# Mutating a minibinder against the GRK3 PH domain

The target was the PH domain of rat G protein-coupled receptor kinase 3 (GRK3).

Target sequence: DCIMHGYMLKLGNPFLTQWQRRYFYLFPNRLEWRGEGESRQNLLTMEQIMSVEETQIKDRKCILLRVKGGKQFVLQCESDPEFAQWLKELTCTFN

Starting binder sequence: NSLSPEELKELYSIVKELGRIENVKEKKQLELIGIILGSYSPEQLRKMVKSAKKYLATGDEKEFAREVNEIIEEGERRQ

Backbone model:
């Protein structure tokens, strides 16, 4: 069932370096998240994920998800332990 | 399918101008450019630069944020 869940910051506008706090759920076949007050879930299937990489923005470690069709997501975790866990679980799951 | 030298200069100019407005040091501006180039495709970046130029002219931060989000979501579509 659900492998992992929690808050992460998703990069919105990269020029203004604006982050959106979102709640994420990782399942074996998909990553889901929902914005504050939204009833609809956003969905990214594991098949759509091309890579899970570590990168850095303003000296903070981030997870970069590259997706089929040229889309990319940059995620920041609220703590180093959460970063390590999300990076591990996402990497294992999309493979 | 990479950004041309002229397109890279334009991106740098935009990030520099935004950094000047927000008092962001040049070192941080260069770090931001690196992250932007590593996070988005050249096609997405061209559209984002257009949106950023409009923002610099109008000051409409909400519209800028909306347009960039739309560009990112449209990058999902494949023909």
């Amino acid at each position: 069932d659900c492998i992992m869940h929690g808050y992460m910051l998703k990069l919105g506008n990269p020029f203004l370096t604006q982050w959106q706090r979102r709640y994420f759920y990782l399942f074996p076949n998909r990553l889901e998240w929902r914005g504050e007050g939204e009833s609809r879930q956003n969905l990214l299937t594991m098949e759509q994920i091309m890579s899970v990489e570590e990168t850095q923005i303003k000296d903070r470690k981030c997870i970069l998800l590259r997706v089929k069709g040229g889309k990319q997501f940059v995620l920041q975790c609220e703590s180093d332990p959460e970063f390590a866990q999300w990076l591990k679980e996402l990497t294992c799951t999309f493979n | 399918n990479s950004l041309s030298p002229e397109e890279l200069k334009e991106l740098y100019s935009i990030v520099k101008e935004l950094g000047r407005i927000e008092n962001v040091k040049e070192k941080k501006q260069l770090e931001l450019i690196g992250i932007i180039l590593g996070s988005y495709s050249p096609e997405q970046l061209r559209k984002m630069v257009k949106s950023a130029k409009k923002y610099l002219a109008t000051g409409d931060e909400k519209e800028f944020a909306r347009e960039v989000n739309e560009i990112i979501e449209e990058g999902e579509r494949r023909q």

All structures and binding effects described here were predicted by computation, and none was measured.

## Leu11 to Phe and Glu73 to Arg

In the starting binder, Leu11 in helix 1 lay against target Phe15, while Glu73 in helix 4 had no consistent partner. The predicted effect of mutating both was negative, so the starting design remained the current lead. The variant could not be placed reliably on the target, leaving no contacts to explain the result.

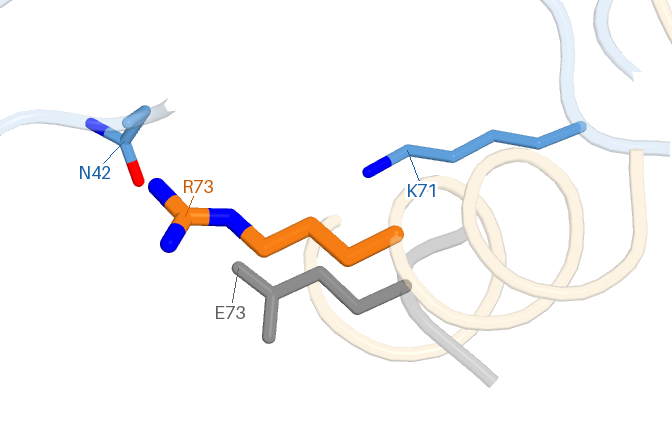
Glu73 to Arg, overlaid on the earlier pose, with the old side chain gray, the new one orange and target Asn42 and Lys71 blue. Throughout, dashed lines are the polar contacts of just the one model drawn; the text goes by what most predictions agree on, which may be fewer bonds.

## Leu11 to Tyr and Glu76 to Gln

Binder Leu11, beside target Phe15, was next changed along with helix 4's Glu76, which grazed target Lys71 and Phe73. This variant underperformed in silico and was dropped. Its binding mode was also uncertain. An aromatic ring may be too bulky at position 11, but neither ring was tested alone.

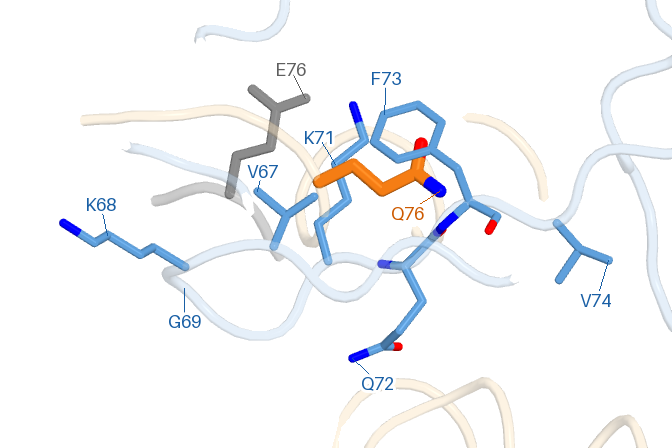
Glu76 to Gln, overlaid on the earlier pose, near target Lys71, Gln72 and Phe73.

## Ile14 to Val, Lys28 to Glu and Glu31 to Val

Binder Ile14 in helix 1 rested against target Phe15. In helix 2, Lys28 formed a salt bridge with target Asp59, and Glu31 made no lasting contact. The variant was predicted to bind far more tightly and became the current lead.

The binder shifted position. Glu28 lay against target Gln56 and Ile57 and hydrogen-bonded to the backbone of Lys58 and Asp59. Val14 lost steady contact, and Val31 brushed target Thr55. Binder Glu22 and Val24 engaged target Lys58, while Lys25 took over the salt bridge to Asp59. This network probably outweighed the repulsion between Glu28 and target Asp59, although no single mutation could be credited.

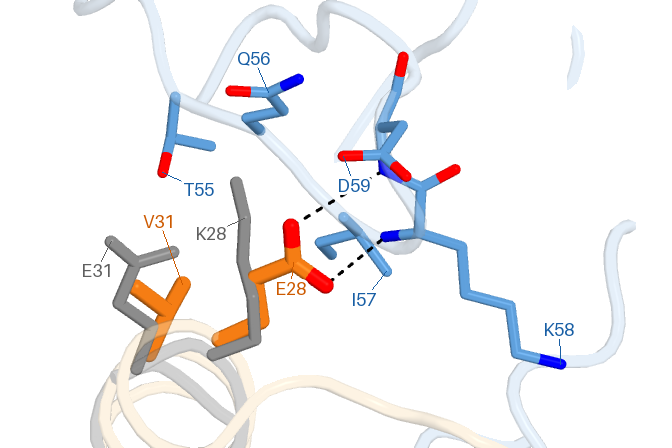
Lys28 to Glu and Glu31 to Val beside target Thr55 through Asp59, with the old binder overlaid on the new pose.

## Leu18 to Val

Leu18, in the binder's first helix, contacted target Phe15. Shortening it had a negative predicted effect, and leucine was kept. Valine still reached the ring, but binder Glu22 lost its backbone hydrogen bond and salt bridge to target Lys58. The longer leucine may hold the helix at a spacing that suits those bonds.

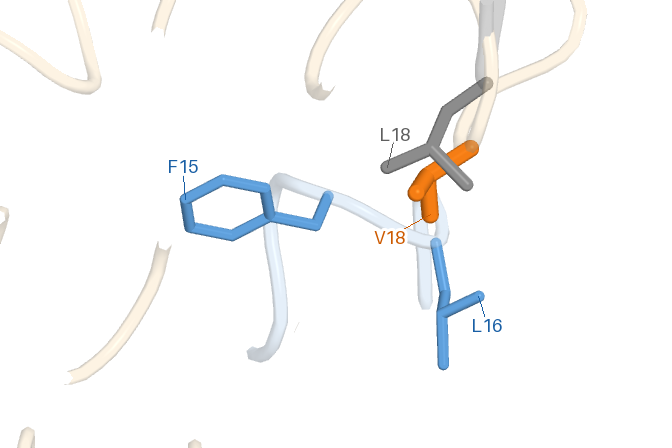
Leu18 to Val beside target Phe15 and Leu16.

## Ile72 to Val

Binder Ile72 in helix 4 made only glancing contact with target Gly12. The valine variant was predicted to bind more weakly and was set aside. Val72 skimmed target Asn13, and contacts changed elsewhere: some formed, but binder Val15 left target Phe15, and the backbones of Glu22 and Gly38 lost hydrogen bonds to target Lys58 and Lys71, respectively. The missing methyl group may have altered how the helices settled.

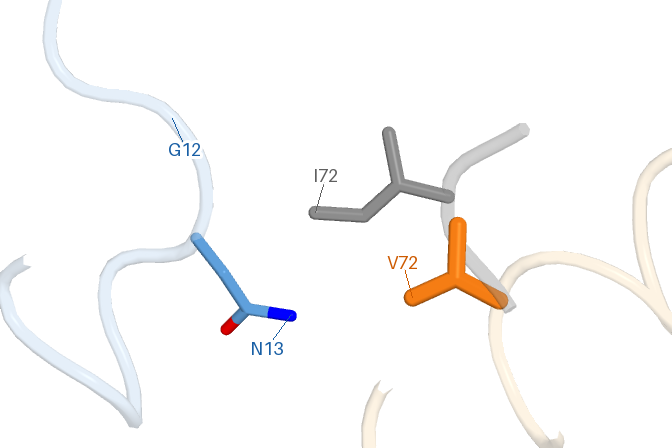
Ile72 to Val near target Gly12 and Asn13.

## Glu28 to His and Leu32 to Glu

In helix 2, Glu28 bonded to the target backbone at Lys58 and Asp59, and Leu32 lightly touched target Leu11, Pro14, Thr17 and Ile57. The variant greatly underperformed the current lead in silico. Glu32 gained a hydrogen bond to target Thr17, but His28 lost the backbone bonds and binder Lys25 lost its salt bridge. Those losses, or a charge placed among largely nonpolar neighbors, could account for the decline.

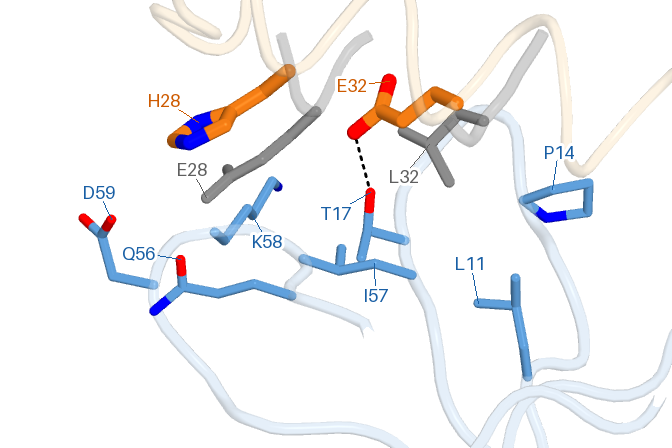
Glu28 to His and Leu32 to Glu, with target Pro14, Thr17, Ile57, Lys58 and Asp59.

## Ile36 to Val, Ala65 to Ser and Ile72 to Ser

Binder Ile36 in helix 2 sat against target Pro14 and Phe15. In helix 4, Ala65 grazed target Asn13, Leu16 and Gln18, and Ile72 grazed Gly12. The combined predicted effect was negative, and none of the mutations was kept.

Val36 retained both partners and Ser65 hydrogen-bonded to target Gln18, but Ser72 disengaged. Binder Gly38 and Ser39 also lost their bonds to the target backbone. Reduced hydrophobic bulk may have cost more than the new bond supplied.

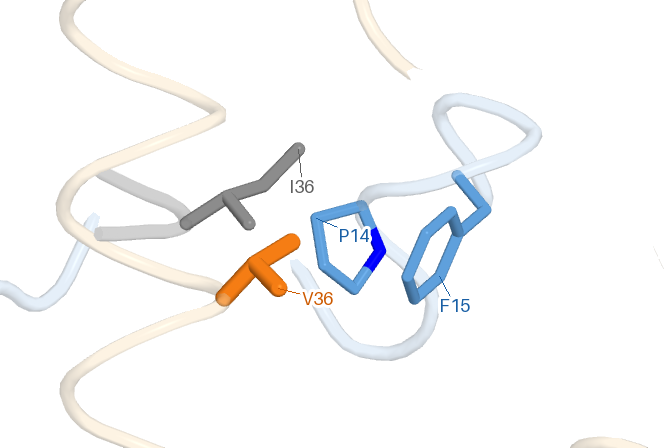
Ile36 to Val beside target Pro14 and Phe15.

## Ile35 to Tyr

In the current lead, Ile35 of helix 2 rested on target Val74. The tyrosine variant outperformed it in silico and was carried forward.

Tyr35 spread across target Leu11, Pro14, Gln72 and Val74, hydrogen-bonding to the backbone of Leu11 and, through its own backbone, to Gln72. Binder Tyr40 gained a bond to the target backbone at Gly12, while Gly38 and Ser39 lost theirs. Tyrosine probably suited this site because its ring covers a broad surface and its hydroxyl can pair with exposed backbone.

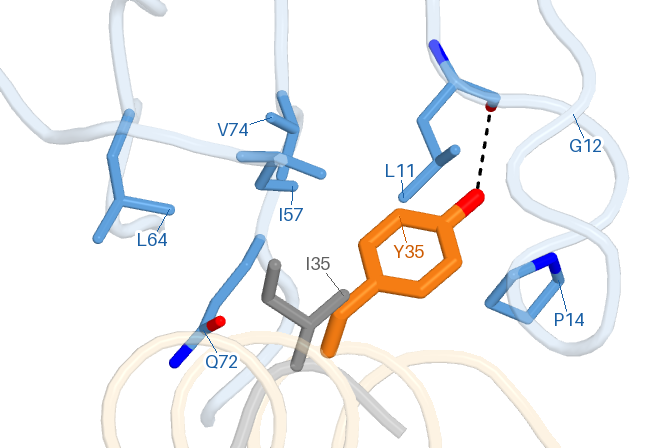
Ile35 to Tyr among target Leu11, Pro14, Gln72 and Val74.

## Leu32 to Lys and Gly34 to Lys

Both helix 2 residues made light contacts, Leu32 with target Leu11, Pro14, Thr17 and Ile57, and Gly34 with target Gln72. With lysines there, the binder was predicted to bind far more weakly, and the current lead stood. No dependable complex emerged, so the cause was uncertain. As with Glu32, a charge may have been poorly tolerated in these nonpolar surroundings.

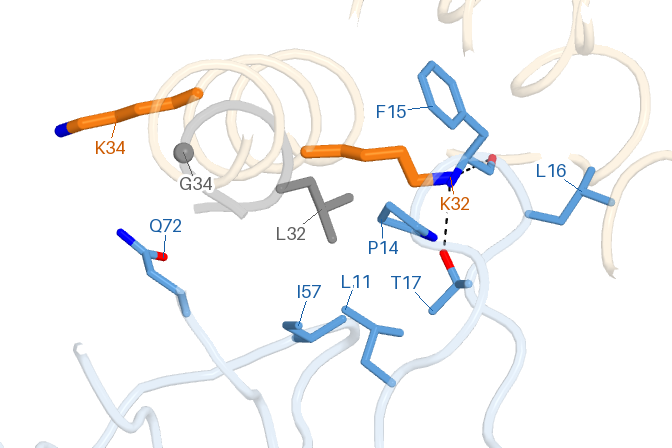
Leu32 to Lys and Gly34 to Lys, with target Leu11, Pro14, Thr17, Ile57 and Gln72.

## Tyr35 to Glu

Binder Tyr35 covered the target patch formed by Leu11, Pro14, Gln72 and Val74. Replacing it had a strongly negative predicted effect, so tyrosine stayed. Glu35 formed a salt bridge with target Arg66, but the binder moved, breaking the links from Lys25 to target Asp59 and from Glu28 to the backbone of target Lys58. A new ion pair apparently could not replace the ring's packing.

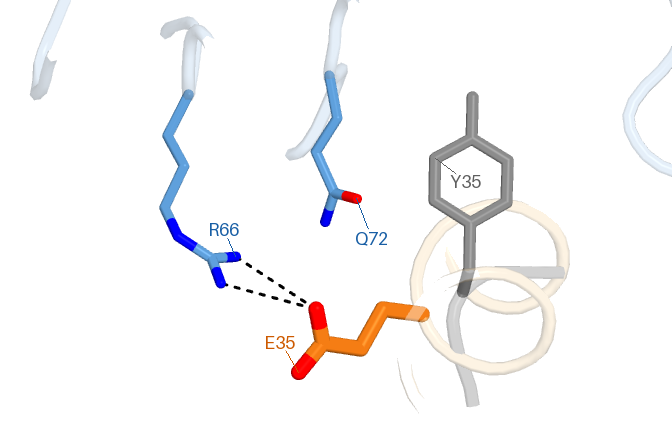
Tyr35 to Glu near target Arg66 and Gln72, with the old binder overlaid on the new pose.

## Glu28 to Tyr and Ile72 to Gln

Binder Glu28 lay along target Gln56 and Ile57 and bonded to the backbone of Lys58, while Ile72 just reached target Gly12. In silico, the variant underperformed by a wide margin and was discarded. Tyr28 hydrogen-bonded to target Gln56, and binder Gln72 to the backbone of target Gly12. However, both position 28 and the backbone of binder Glu22 lost their hydrogen bonds to target Lys58, which may have mattered more.

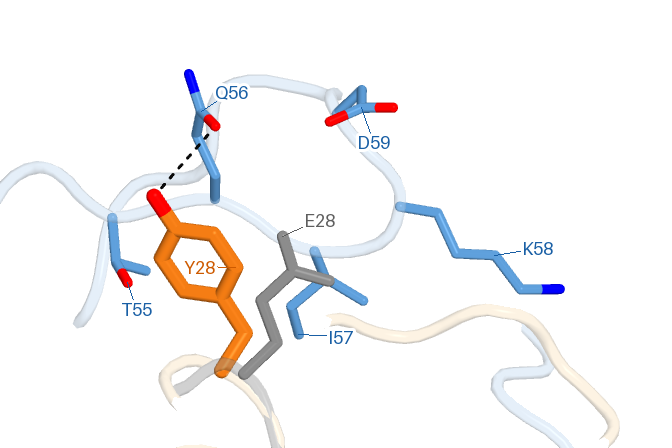
Glu28 to Tyr beside target Thr55 through Asp59.

## Glu22 to Tyr and Ile36 to Trp

Glu22 in helix 1 held target Lys58 through a salt bridge and a backbone hydrogen bond, and binder Ile36 adjoined target Pro14 and Phe15. Much weaker binding was predicted for this variant, and neither mutation was retained. Its placement on the target was unresolved. Loss of the charge pair and crowding by tryptophan were both plausible causes.

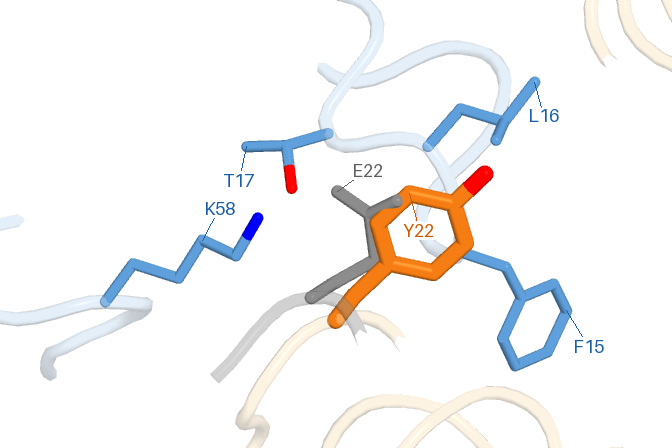
Glu22 to Tyr with target Phe15, Leu16, Thr17 and Lys58.

## Glu61 to Tyr and Val68 to Asn

In helix 4, Glu61 leaned on target Leu16 and Val68 lightly touched target Asn13. The predicted effect was negative, leaving the current lead unchanged. Tyr61 kept the Leu16 contact and added a hydrogen bond to target Gln18, while Asn68 still grazed Asn13. These contacts did not explain the decline, though asparagine is generally a poor fit for hydrophobic sites in helices.

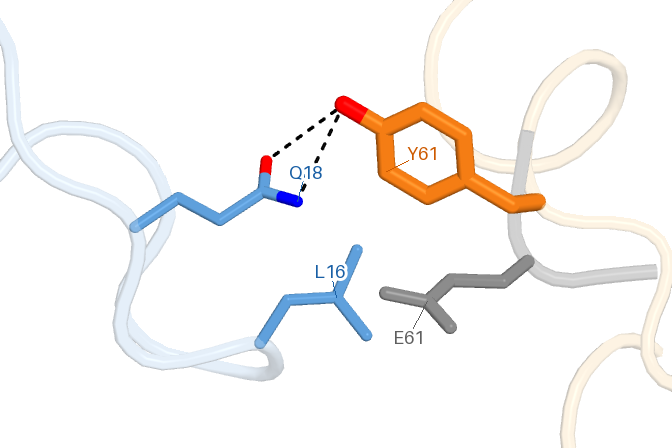
Glu61 to Tyr beside target Leu16 and Gln18.

## Asn23 to Gly and Ser39 to Asn

Asn23, in the loop after helix 1, brushed target Lys58, and Ser39 in helix 2 brushed target Gln72. This variant was predicted to bind more tightly and became the current lead.

Asn39 hydrogen-bonded to the backbone of target Gln72, while Gly23 remained marginal. Binder Glu22 and Gly34 gained bonds to target Thr17 and Gln72, respectively, and Tyr40 met target Pro14. Tyr35 lost its bond to target Gln72, and Tyr40 its bond to target Gly12. Asparagine's longer reach may have helped, as may glycine's freedom in the loop, but the two were changed together.

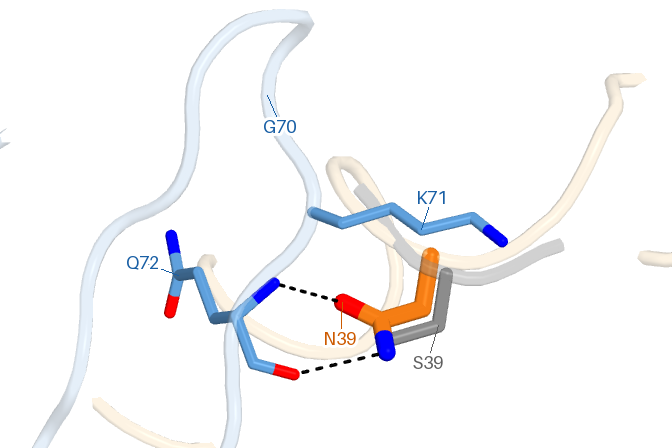
Ser39 to Asn beside target Gly70, Lys71 and Gln72.

## Asn39 to Met

Binder Asn39, bonded to the backbone of target Gln72, was now mutated alone. The predicted effect was large and negative, and asparagine was kept. Met39 lay against target Lys71 without that bond. Binder Gly34 also lost its bond to target Gln72, and Tyr35 left target Val74 while gaining a bond to Gly12. This suggested that a polar group at position 39 helps align helix 2 with the target strand.

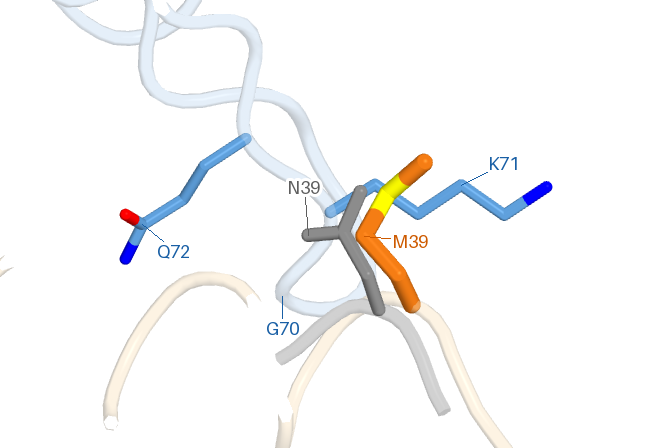
Asn39 to Met beside target Gly70, Lys71 and Gln72.

## Gly34 to Asn

Gly34 in helix 2 hydrogen-bonded through its backbone to target Gln72. Predicted binding was essentially unchanged by the mutation, and the current lead was retained. Asn34 kept only slight contact with Gln72. The bond may have contributed little, or its loss may have been offset by replacing a flexible glycine within a helix.

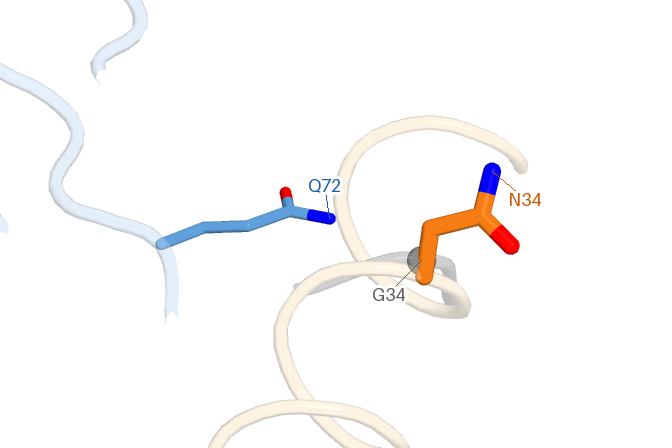
Gly34 to Asn near target Gln72.

## Tyr35 to Ile and Glu43 to Ser

Binder Tyr35 spanned target Leu11, Pro14, Gln72 and Val74, whereas Glu43 in helix 3 had no regular partner. The variant underperformed in silico and was not adopted. Ile35 kept the Gln72 and Val74 contacts but lost those with Leu11 and Pro14, including the hydrogen bond, and Ser43 stayed unengaged. The missing ring was the likelier cause, consistent with the earlier comparison of isoleucine and tyrosine alone.

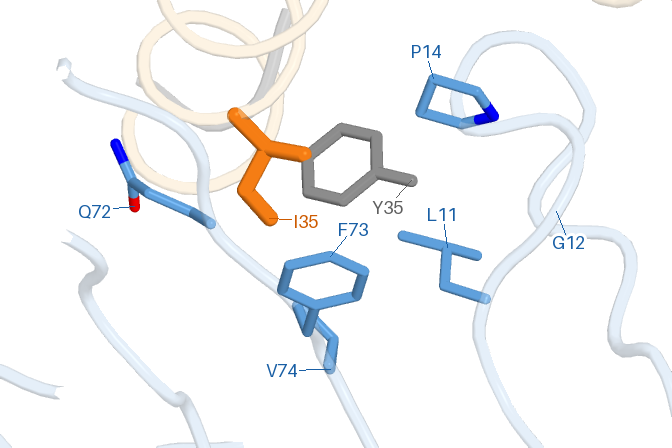
Tyr35 to Ile among target Leu11, Pro14, Gln72 and Val74.

## Leu11 to Gln, Glu28 to Leu and Gly34 to Ser

Binder Leu11 by now only skimmed target Phe15. Glu28 contacted target Gln56, Ile57 and the backbone of Lys58, and Gly34 bonded to target Gln72. The variant was predicted to bind far more weakly and was rejected.

Ser34 kept its backbone bond to target Gln72 and added one from its side chain, while Gln11 had no stable contact. Leu28 retained only target Ile57, and binder Glu22 lost its hydrogen bonds to target Thr17 and Lys58. Leucine's inability to hydrogen-bond through its side chain probably contributed, although its effect was not isolated.

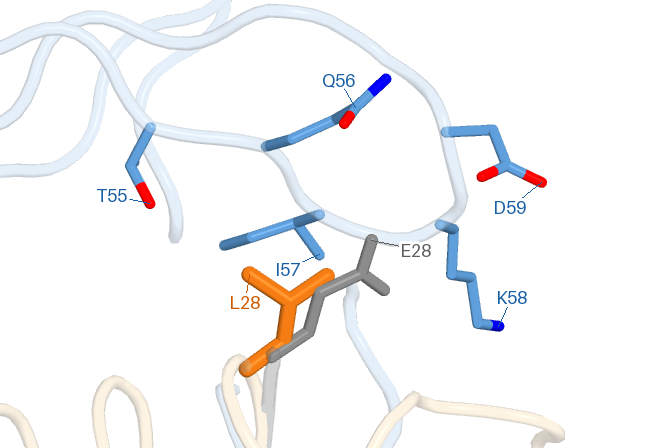
Glu28 to Leu beside target Thr55 through Asp59.

## The final design and what the target favors

The best design carried Ile14 to Val, Asn23 to Gly, Lys28 to Glu, Glu31 to Val, Ile35 to Tyr and Ser39 to Asn. It was predicted to bind far more tightly than the starting binder, with a confidently modelled interface.

Final binder sequence: NSLSPEELKELYSVVKELGRIEGVKEKEQLVLIGYILGNYSPEQLRKMVKSAKKYLATGDEKEFAREVNEIIEEGERRQ

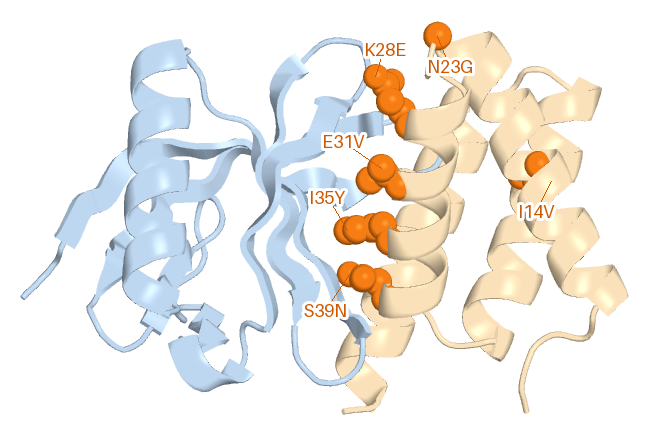
The final complex, with the target pale blue, the binder pale orange and side chains that differ from the start as orange spheres.

The predictions favored a largely hydrophobic cradle for the target's Pro14, Phe15 and Leu16 loop, built from binder Leu18, Leu32, Ile36, Tyr40, Met48, Tyr55, Phe64 and Val68. Beside it, they favored side chains able to hydrogen-bond with the backbone of the target's strands: tyrosine at position 35, which also supplied broad packing, and asparagine at 39. Single mutations supported the choices at positions 18, 35 and 39, as well as isoleucine at 72.

At the target's Lys58 and Asp59 loop, the predictions favored complementary charges from binder Glu22 and Lys25, with Glu28 bonding to the backbone despite the nearby like charge. Every variant replacing Glu28 fared much worse in silico, though each carried other mutations.

The predictions argued against shortening binder Leu18 or Ile72, removing the ring at 35 or making 39 nonpolar. Less certainly, they disfavored charge at 32 and aromatic bulk at 11, 22 or 36. An added hydrogen bond or salt bridge seldom improved predicted binding when it came at the expense of hydrophobic packing or the bonds to target Lys58.